The target is a bacterial protein containing a blue (type 1) copper domain, and the sequence shown may be only one domain of it.

Target sequence: MNISAADDSFSPRTITIAKGSTVTWTNTGAMQHTVTADGGSFDTGLSPGANFSRTFTTAGTYPYYCRFHGAPGGVGMSGVITVMP

Starting binder, a nanobody of 124 residues: QVQLQESGGGLVQAGGSLRLSCATSTHISSLKFMAWFRQAPGKEREFVAVLDVDLDITDYANSVKNRFTISRDNAKNTVYLQMNSLKPEDTAVYYCAALYLRYGGRSSSLYYNWGQGTQVTVSS

Modelled complex:
């Protein structure tokens, strides 16, 4: 499942995946971003052209944001990963 | 509260270089962001560069990208702004700022810890 991080947004902003699915973020824009879970379970830089992958094995809701352009709680540059039971 | 002191400003000809320093009263690792902002006479303060301390990554305003570099020396508790290929429009008071929040690193309104500023004047 692929998410594009472009200037000020993650696309798609929300996704629903099965347990064990891998999500790949790619920075397709010109600005520095991060992929940072509200709860702290992941927090990584995402430079222009770089990618980051994470496999989700536990059901739940994983809101996340960019530390430069967003904030916790769905503010600004943010998204949500929902992992089905 | 962290105290910040800028130095290194001055008068320079267009095309020249300057390096600004920002001494901090604490270990840089205790902060979440260190940033440079600038303010020209009659204009609002604008973002220049930011360092995300935890991730050791940086971002820049488009107007300075590829000309300015933010960096740090943890042993000296000092952050730098290397300014190359300076233009008259870079003339401003440059401010160092520090942020304890782990988000909002480009937003001047979230910064409460500021230096006094150092003047940079670029002559044509």
């Amino acid at each position: 499942m692929n998410i594009s991080a472009a200037d000020d947004s993650f696309s798609p902003r929300t996704i629903t995946i099965a347990k064990g699915s891998t999500v790949t973020w790619t920075n397709t824009g010109a600005m520095q971003h991060t992929v940072t879970a509200d709860g702290g379970s992941f927090d990584t830089g995402l430079s222009p052209g770089a990618n980051f992958s994470r496999t989700f094995t536990t059901a739940g809701t994983y809101p996340y944001y960019c530390r430069f352009h967003g904030a916790p709680g769905g503010v600004g540059m943010s998204g949500v990963i929902t992992v089905m039971p | 509260q962290v105290q910040l002191q800028e130095s290194g400003g001055g008068l320079v000809q267009a095309g020249g270089s300057l390096r600004l320093s920002c001494a901090t009263s604490t270990h840089i690792s205790s902060l979440k962001f260190m940033a440079w902002f600038r303010q020209a006479p009659g204009k609002e303060r604008e973002f220049v560069a930011v360092l995300d301390v935890d991730l050791d990554i940086t971002d820049y305003a488009n107007s300075v990208k590829n000309r300015f570099t933010i960096s740090r020396d943890n042993a000296k508790n000092t952050v730098y702004l290397q300014m190359n290929s300076l233009k008259p429009e870079d003339t401003a008071v440059y401010y160092c700022a520090a942020l304890y929040l782990r988000y909002g690193g480009r937003s001047s309104s979230l910064y409460y810890n500021w230096g006094q500023g150092t003047q940079v004047t670029v002559s044509s």

The site combines strand residues H33, T34, T36, D43–G45 and Y65 with two loop segments, A30–Q32 and R67–P72. Numbering runs sequentially along each chain and follows no antibody scheme. All structures and binding changes here are computed, and none is measured. Each step makes one substitution in the working design, the best binder so far, and only a predicted improvement is carried forward.

## Step 1: T58→Y

Binder T58, in CDR2, only grazes target Q32. Provided T58→Y is present, the binder's predicted hold on the target stays about the same, so threonine remains. Tyrosine also just brushes Q32, which suggests that its extra bulk finds little to engage here.

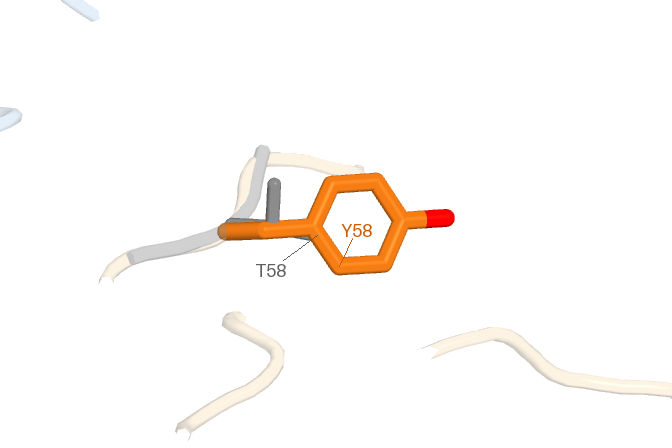
T58→Y, with no target residue near enough to draw; close-ups show the old side chain in gray, the new in orange and target residues in blue. Here and below, any dashes link polar atoms that lie close in one sampled model; the text follows the consensus of the predictions, so the two can differ.

## Step 2: F33→L

Binder F33, in CDR1, rests against target R67 and F68. When F33→L is examined, predicted binding is greatly diminished, and the substitution is dropped. No reliable placement emerges for the variant. Leucine is hydrophobic too, but it probably cannot replace a flat ring lying against an arginine and another aromatic residue.

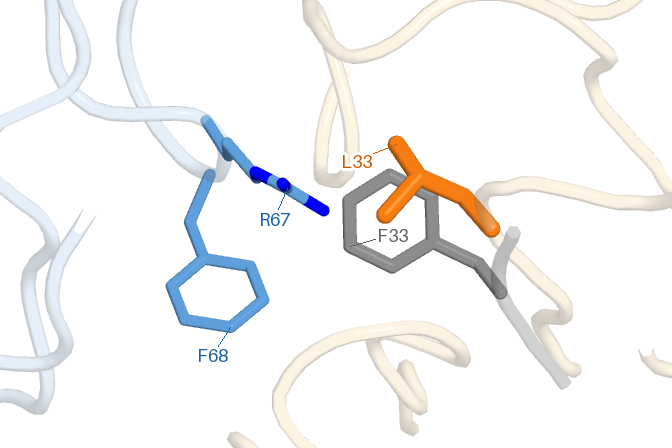
F33→L beside target R67 and F68.

## Step 3: L55→H

Binder L55, in CDR2, lies against target strand residues T34 and D43. The L55→H substitution severely compromises predicted affinity, and leucine stays. The model cannot settle on a bound arrangement. A rigid, polar ring may fit this surface less well than a nonpolar side chain.

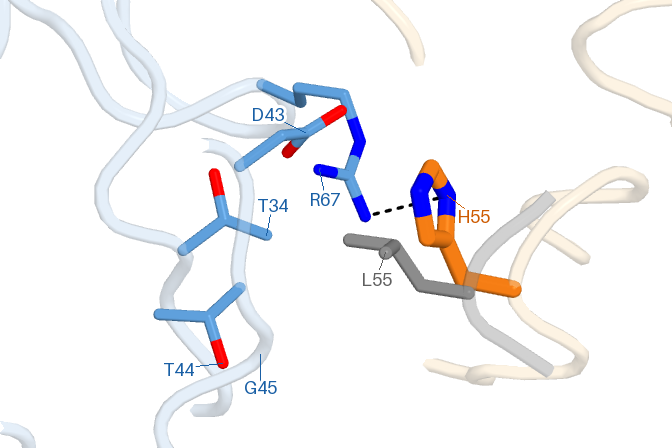
L55→H with target T34, D43, T44, G45 and R67.

## Step 4: G104→S

Binder G104, in CDR3, forms a backbone-to-backbone hydrogen bond with target R67. With G104→S installed, the nanobody is expected to be an inferior binder, so glycine is retained. The variant's position is uncertain. Glycine permits close approach and unusual backbone angles, either of which this hydrogen bond may require.

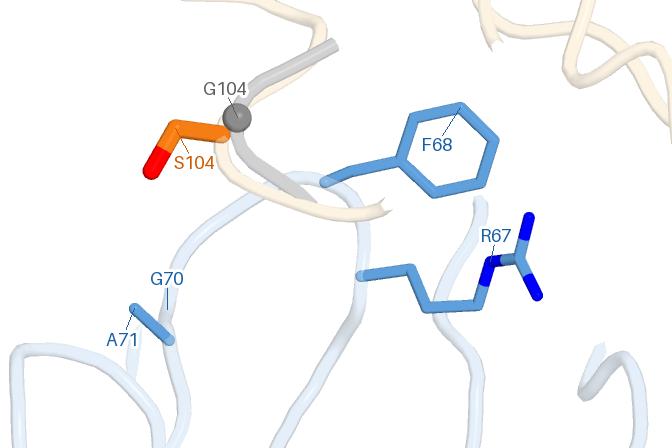
G104→S near target R67, F68, G70 and A71.

## Step 5: Y103→E

Binder Y103, in CDR3, nestles against target Y65, A71 and P72. Provided Y103→E is present, the modelled hold loosens sharply, and the change is discarded. No dependable complex is predicted. The patch is largely nonpolar, so glutamate probably sacrifices ring contact while bringing a charge that is costly to bury.

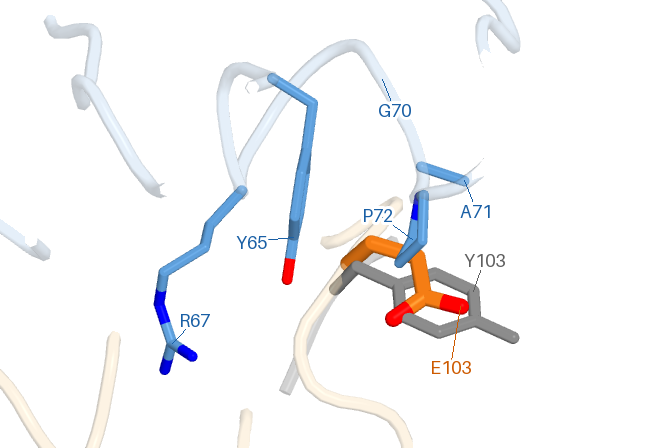
Y103→E among target Y65, R67, A71 and P72.

## Step 6: F33→Y

The ring of binder F33 meets target R67 and F68, and tyrosine adds a hydroxyl to it. When F33→Y is examined, computed binding is greatly diminished, so phenylalanine stays. The binding geometry is unresolved. Together with the leucine result, this suggests a snug position that needs a ring but cannot accommodate a polar tip.

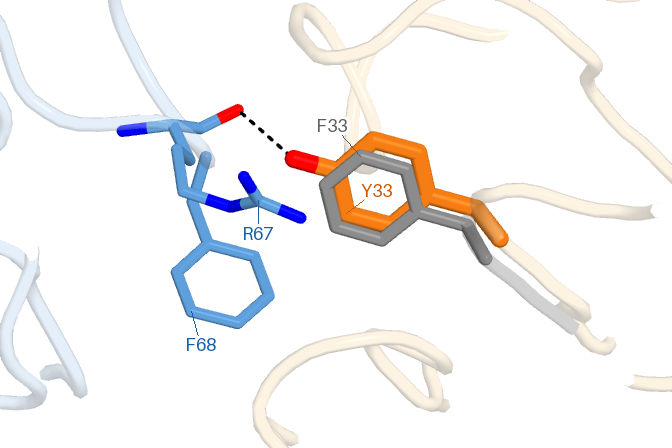
F33→Y beside target R67 and F68.

## Step 7: I57→L

Binder I57, in CDR2, contacts target Q32 and F68. The I57→L substitution boosts predicted affinity and enters the working design. Leucine touches the same residues, while nearby binder L55 gains contact with target R67 and loses its close fit against D43. The contacts do not clearly explain the gain, though moving the side-chain branch away from the backbone may let the loop sit more comfortably.

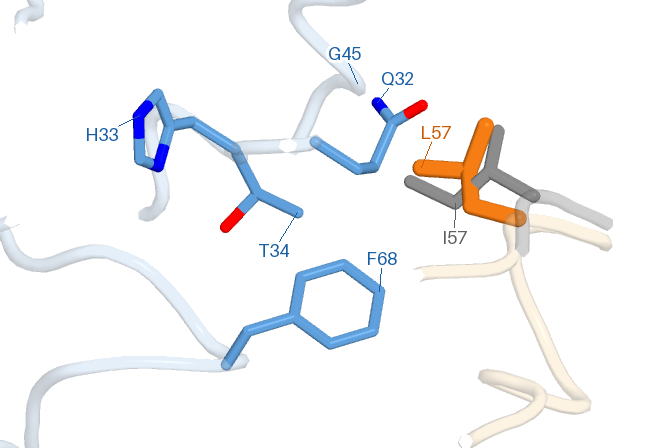
I57→L with target Q32, H33, T34 and F68.

## Step 8: D54→M

Binder D54, in CDR2, forms a salt bridge with target R67. With D54→M installed, the design is predicted to be a weaker binder, and aspartate is kept. Methionine leans on R67, and binder L55 picks up contact with target T44. These contacts apparently do not repay the loss of charge pairing.

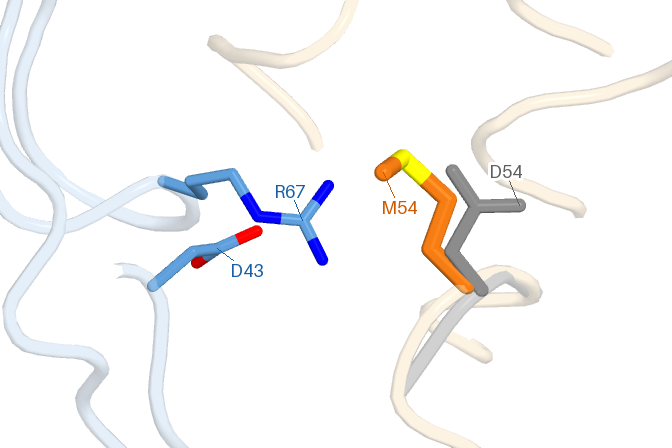
D54→M near target D43 and R67.

## Step 9: R106→F

Binder R106, in CDR3, lies along target F68 and H69, and its backbone hydrogen-bonds to that of F68. Provided R106→F is present, the predicted hold is essentially unchanged, so arginine remains. Phenylalanine still meets F68 and H69 and reaches M31, but the backbone bond disappears. The gain and loss may cancel, and a positive charge seems dispensable here.

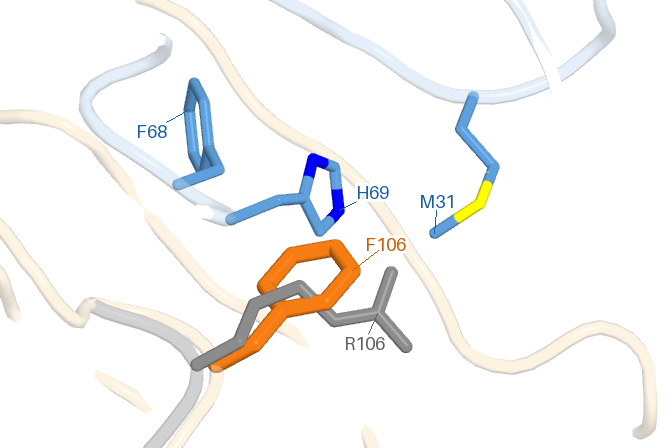
R106→F with target M31, F68 and H69.

## Step 10: R106→H

Histidine next replaces binder R106, the neighbor of target F68 and H69. When R106→H is examined, predicted binding is greatly diminished, and the substitution is set aside. The model finds no trustworthy way to seat the variant. Since phenylalanine is tolerated, ring bulk alone is an unlikely cause, and the contacts leave the result unexplained.

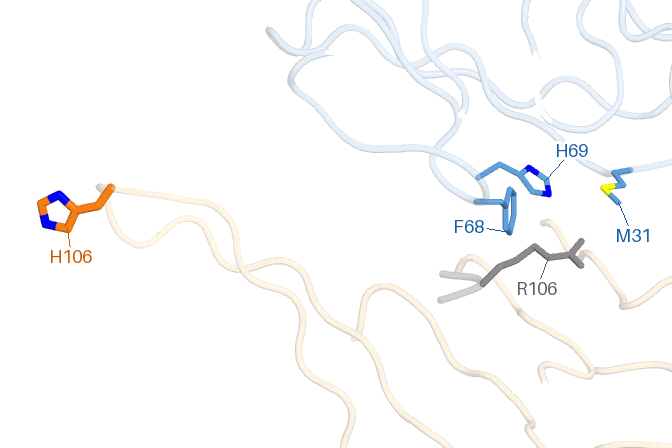
R106→H laid onto the earlier design's pose, near target M31, F68 and H69.

## Step 11: D54→G

Glycine removes the side chain with which binder D54 pairs with target R67. The D54→G substitution compromises predicted affinity and is not adopted. Glycine makes only glancing contact with R67. As with methionine, the missing negative charge is a likely cause, and added loop flexibility may contribute.

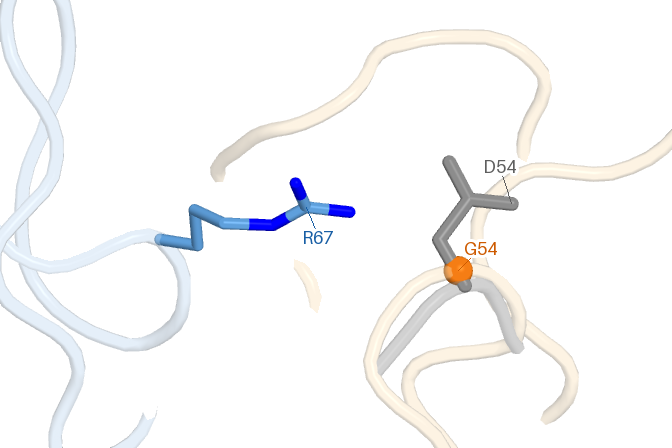
D54→G beside target R67.

## Step 12: L57→G

Binder L57 sits against target Q32 and F68. With L57→G installed, the nanobody is expected to be a far poorer binder, so leucine stays. No convincing bound structure results. Isoleucine and leucine both supply nonpolar bulk here, and removing it probably leaves a gap beside F68.

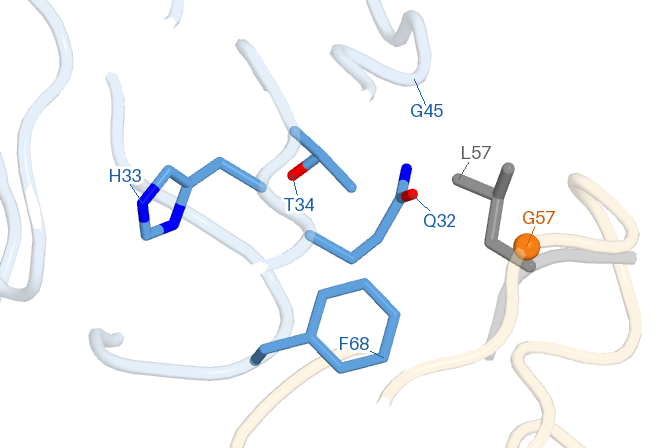
L57→G with target Q32, H33, T34 and F68.

## Step 13: D54→N

Asparagine keeps the approximate shape of binder D54, the salt-bridge partner of target R67, but lacks its charge. Provided D54→N is present, the computed hold loosens, and aspartate is again retained. The variant cannot be placed with confidence. Long, minimal and similarly shaped neutral residues all fall short, which points to charge as the useful feature.

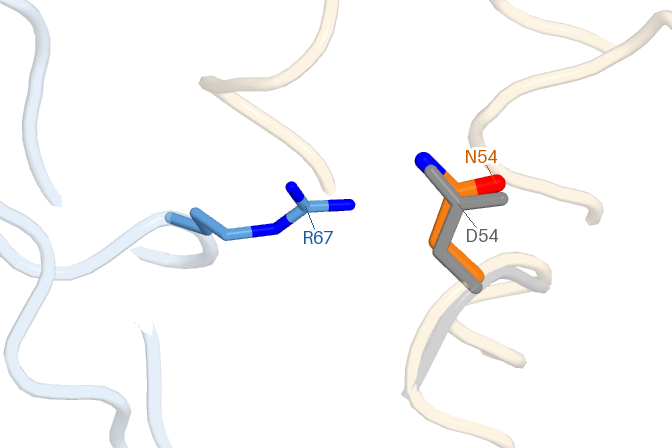
D54→N beside target R67.

## Step 14: R106→T

Binder R106 touches target F68 and H69 and shares a backbone hydrogen bond with F68. When R106→T is examined, predicted binding is enhanced, and threonine joins the working design.

Threonine keeps those contacts and adds a side-chain hydrogen bond to the F68 backbone. Binder G104 and G105 gain backbone bonds to target G70 and F68, respectively. A closer fit of CDR3 may help, although the binder's D54 loses its salt bridge to R67, so that pairing is evidently not essential in every setting.

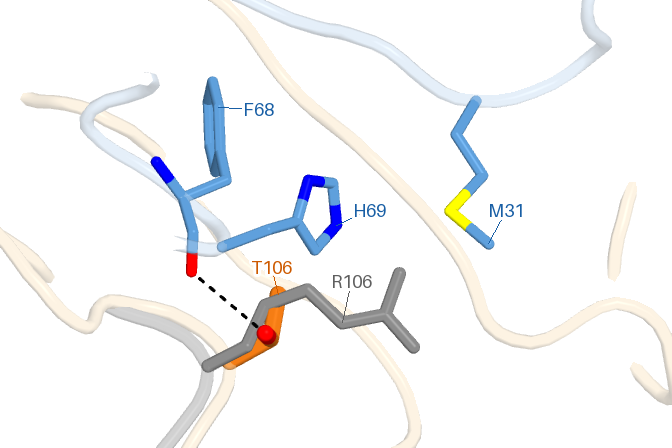
R106→T with target M31, F68 and H69.

## Step 15: T106→K

Binder T106 contacts target F68 and H69 and hydrogen-bonds to the F68 backbone. The T106→K substitution leaves predicted affinity about level, so threonine remains. Lysine still touches both residues and hydrogen-bonds to H69, but the bonds to F68 vanish, as do those just gained by G104 and G105. The new bond may compensate. Threonine's network therefore seems to be only one way of serving this position.

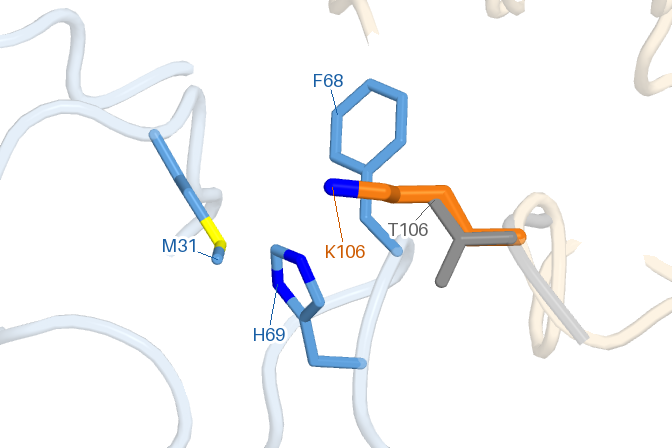
T106→K with target M31, F68 and H69.

## Step 16: D52→L

Binder D52, in CDR2, forms a salt bridge with target R67 and touches F68. With D52→L installed, the nanobody is predicted to be a far superior binder, and the substitution is carried forward.

Leucine lies against both R67 and F68. Binder D54 regains its salt bridge to R67, though it now sits near the like charge of target D43, and the backbone of binder R102 hydrogen-bonds to R67. Meanwhile, L55 loosens its contact with R67, and the backbone bonds from G104 to G70 and from G105 to R67 are lost. A nonpolar side chain probably suits the F68 ring and the arginine's hydrocarbon stem better than a carboxylate, which must shed water to bind, while D54 supplies the charge pairing.

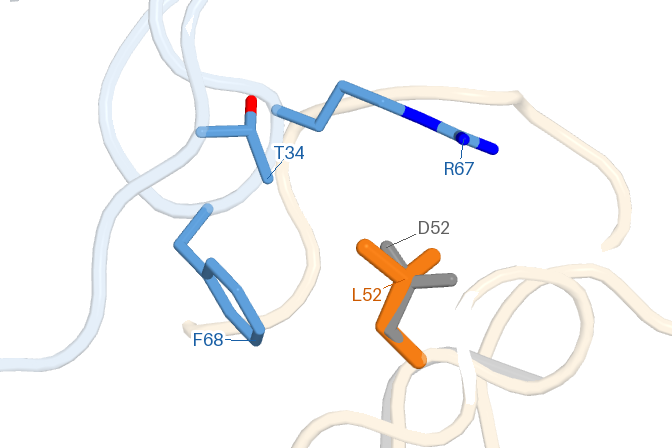
D52→L with target T34, R67 and F68.

## Step 17: L55→R

Binder L55 now only skims target T34, D43, T44, G45 and R67. Provided L55→R is present, the predicted hold loosens drastically, and leucine is kept. No reliable complex is obtained. Arginine could in principle pair with D43, but it also brings positive charge near R67. Given the histidine result, larger polar side chains may simply fit poorly here, although leucine's light contacts do not explain so large a loss.

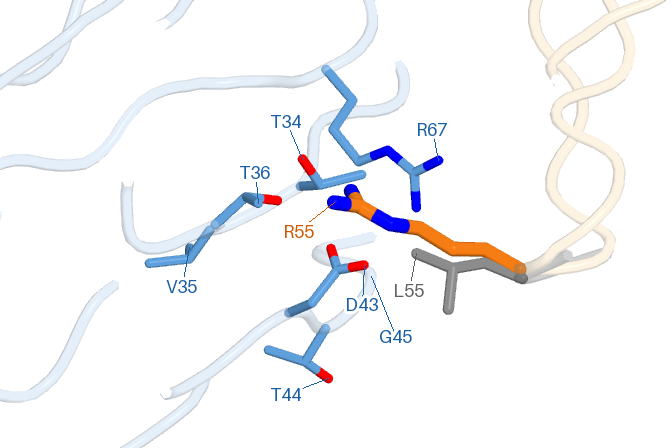
L55→R laid onto the earlier design's pose, near target T34, D43, T44, G45 and R67.

## What the target asks of a binder

The best design overall carries I57→L, R106→T and D52→L. It is predicted to bind far better than the starting nanobody, and its interface is modelled with confidence.

Final sequence: QVQLQESGGGLVQAGGSLRLSCATSTHISSLKFMAWFRQAPGKEREFVAVLLVDLDLTDYANSVKNRFTISRDNAKNTVYLQMNSLKPEDTAVYYCAALYLRYGGTSSSLYYNWGQGTQVTVSS

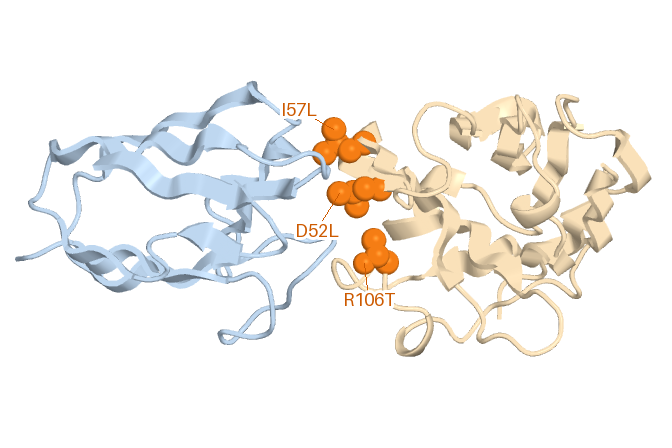
The final complex, with the target in pale blue, the binder in pale orange and the side chains that differ from the start as orange spheres.

The predictions favor a nonpolar cradle around target R67 and F68, built from binder F33, V50, L52 and L57. Position 33 prefers phenylalanine, position 52 leucine over aspartate, and position 57 leucine over isoleucine. Beside this cradle, an aspartate at binder position 54 is favored as the charged partner for R67.

In CDR3, the predictions favor tyrosine at 103 against target Y65, A71 and P72, and glycine at 104 for backbone bonding to R67. Threonine and lysine serve about equally at 106. Other contacts are modelled but untested by substitution: binder R102 pairs with target D43, while binder D59 and framework K65 hydrogen-bond to the backbones of target Q32 and A30.

The predictions argue against leucine or tyrosine at binder position 33, a neutral residue at 54, histidine or arginine at 55, glycine at 57, glutamate at 103, serine at 104 and histidine at 106.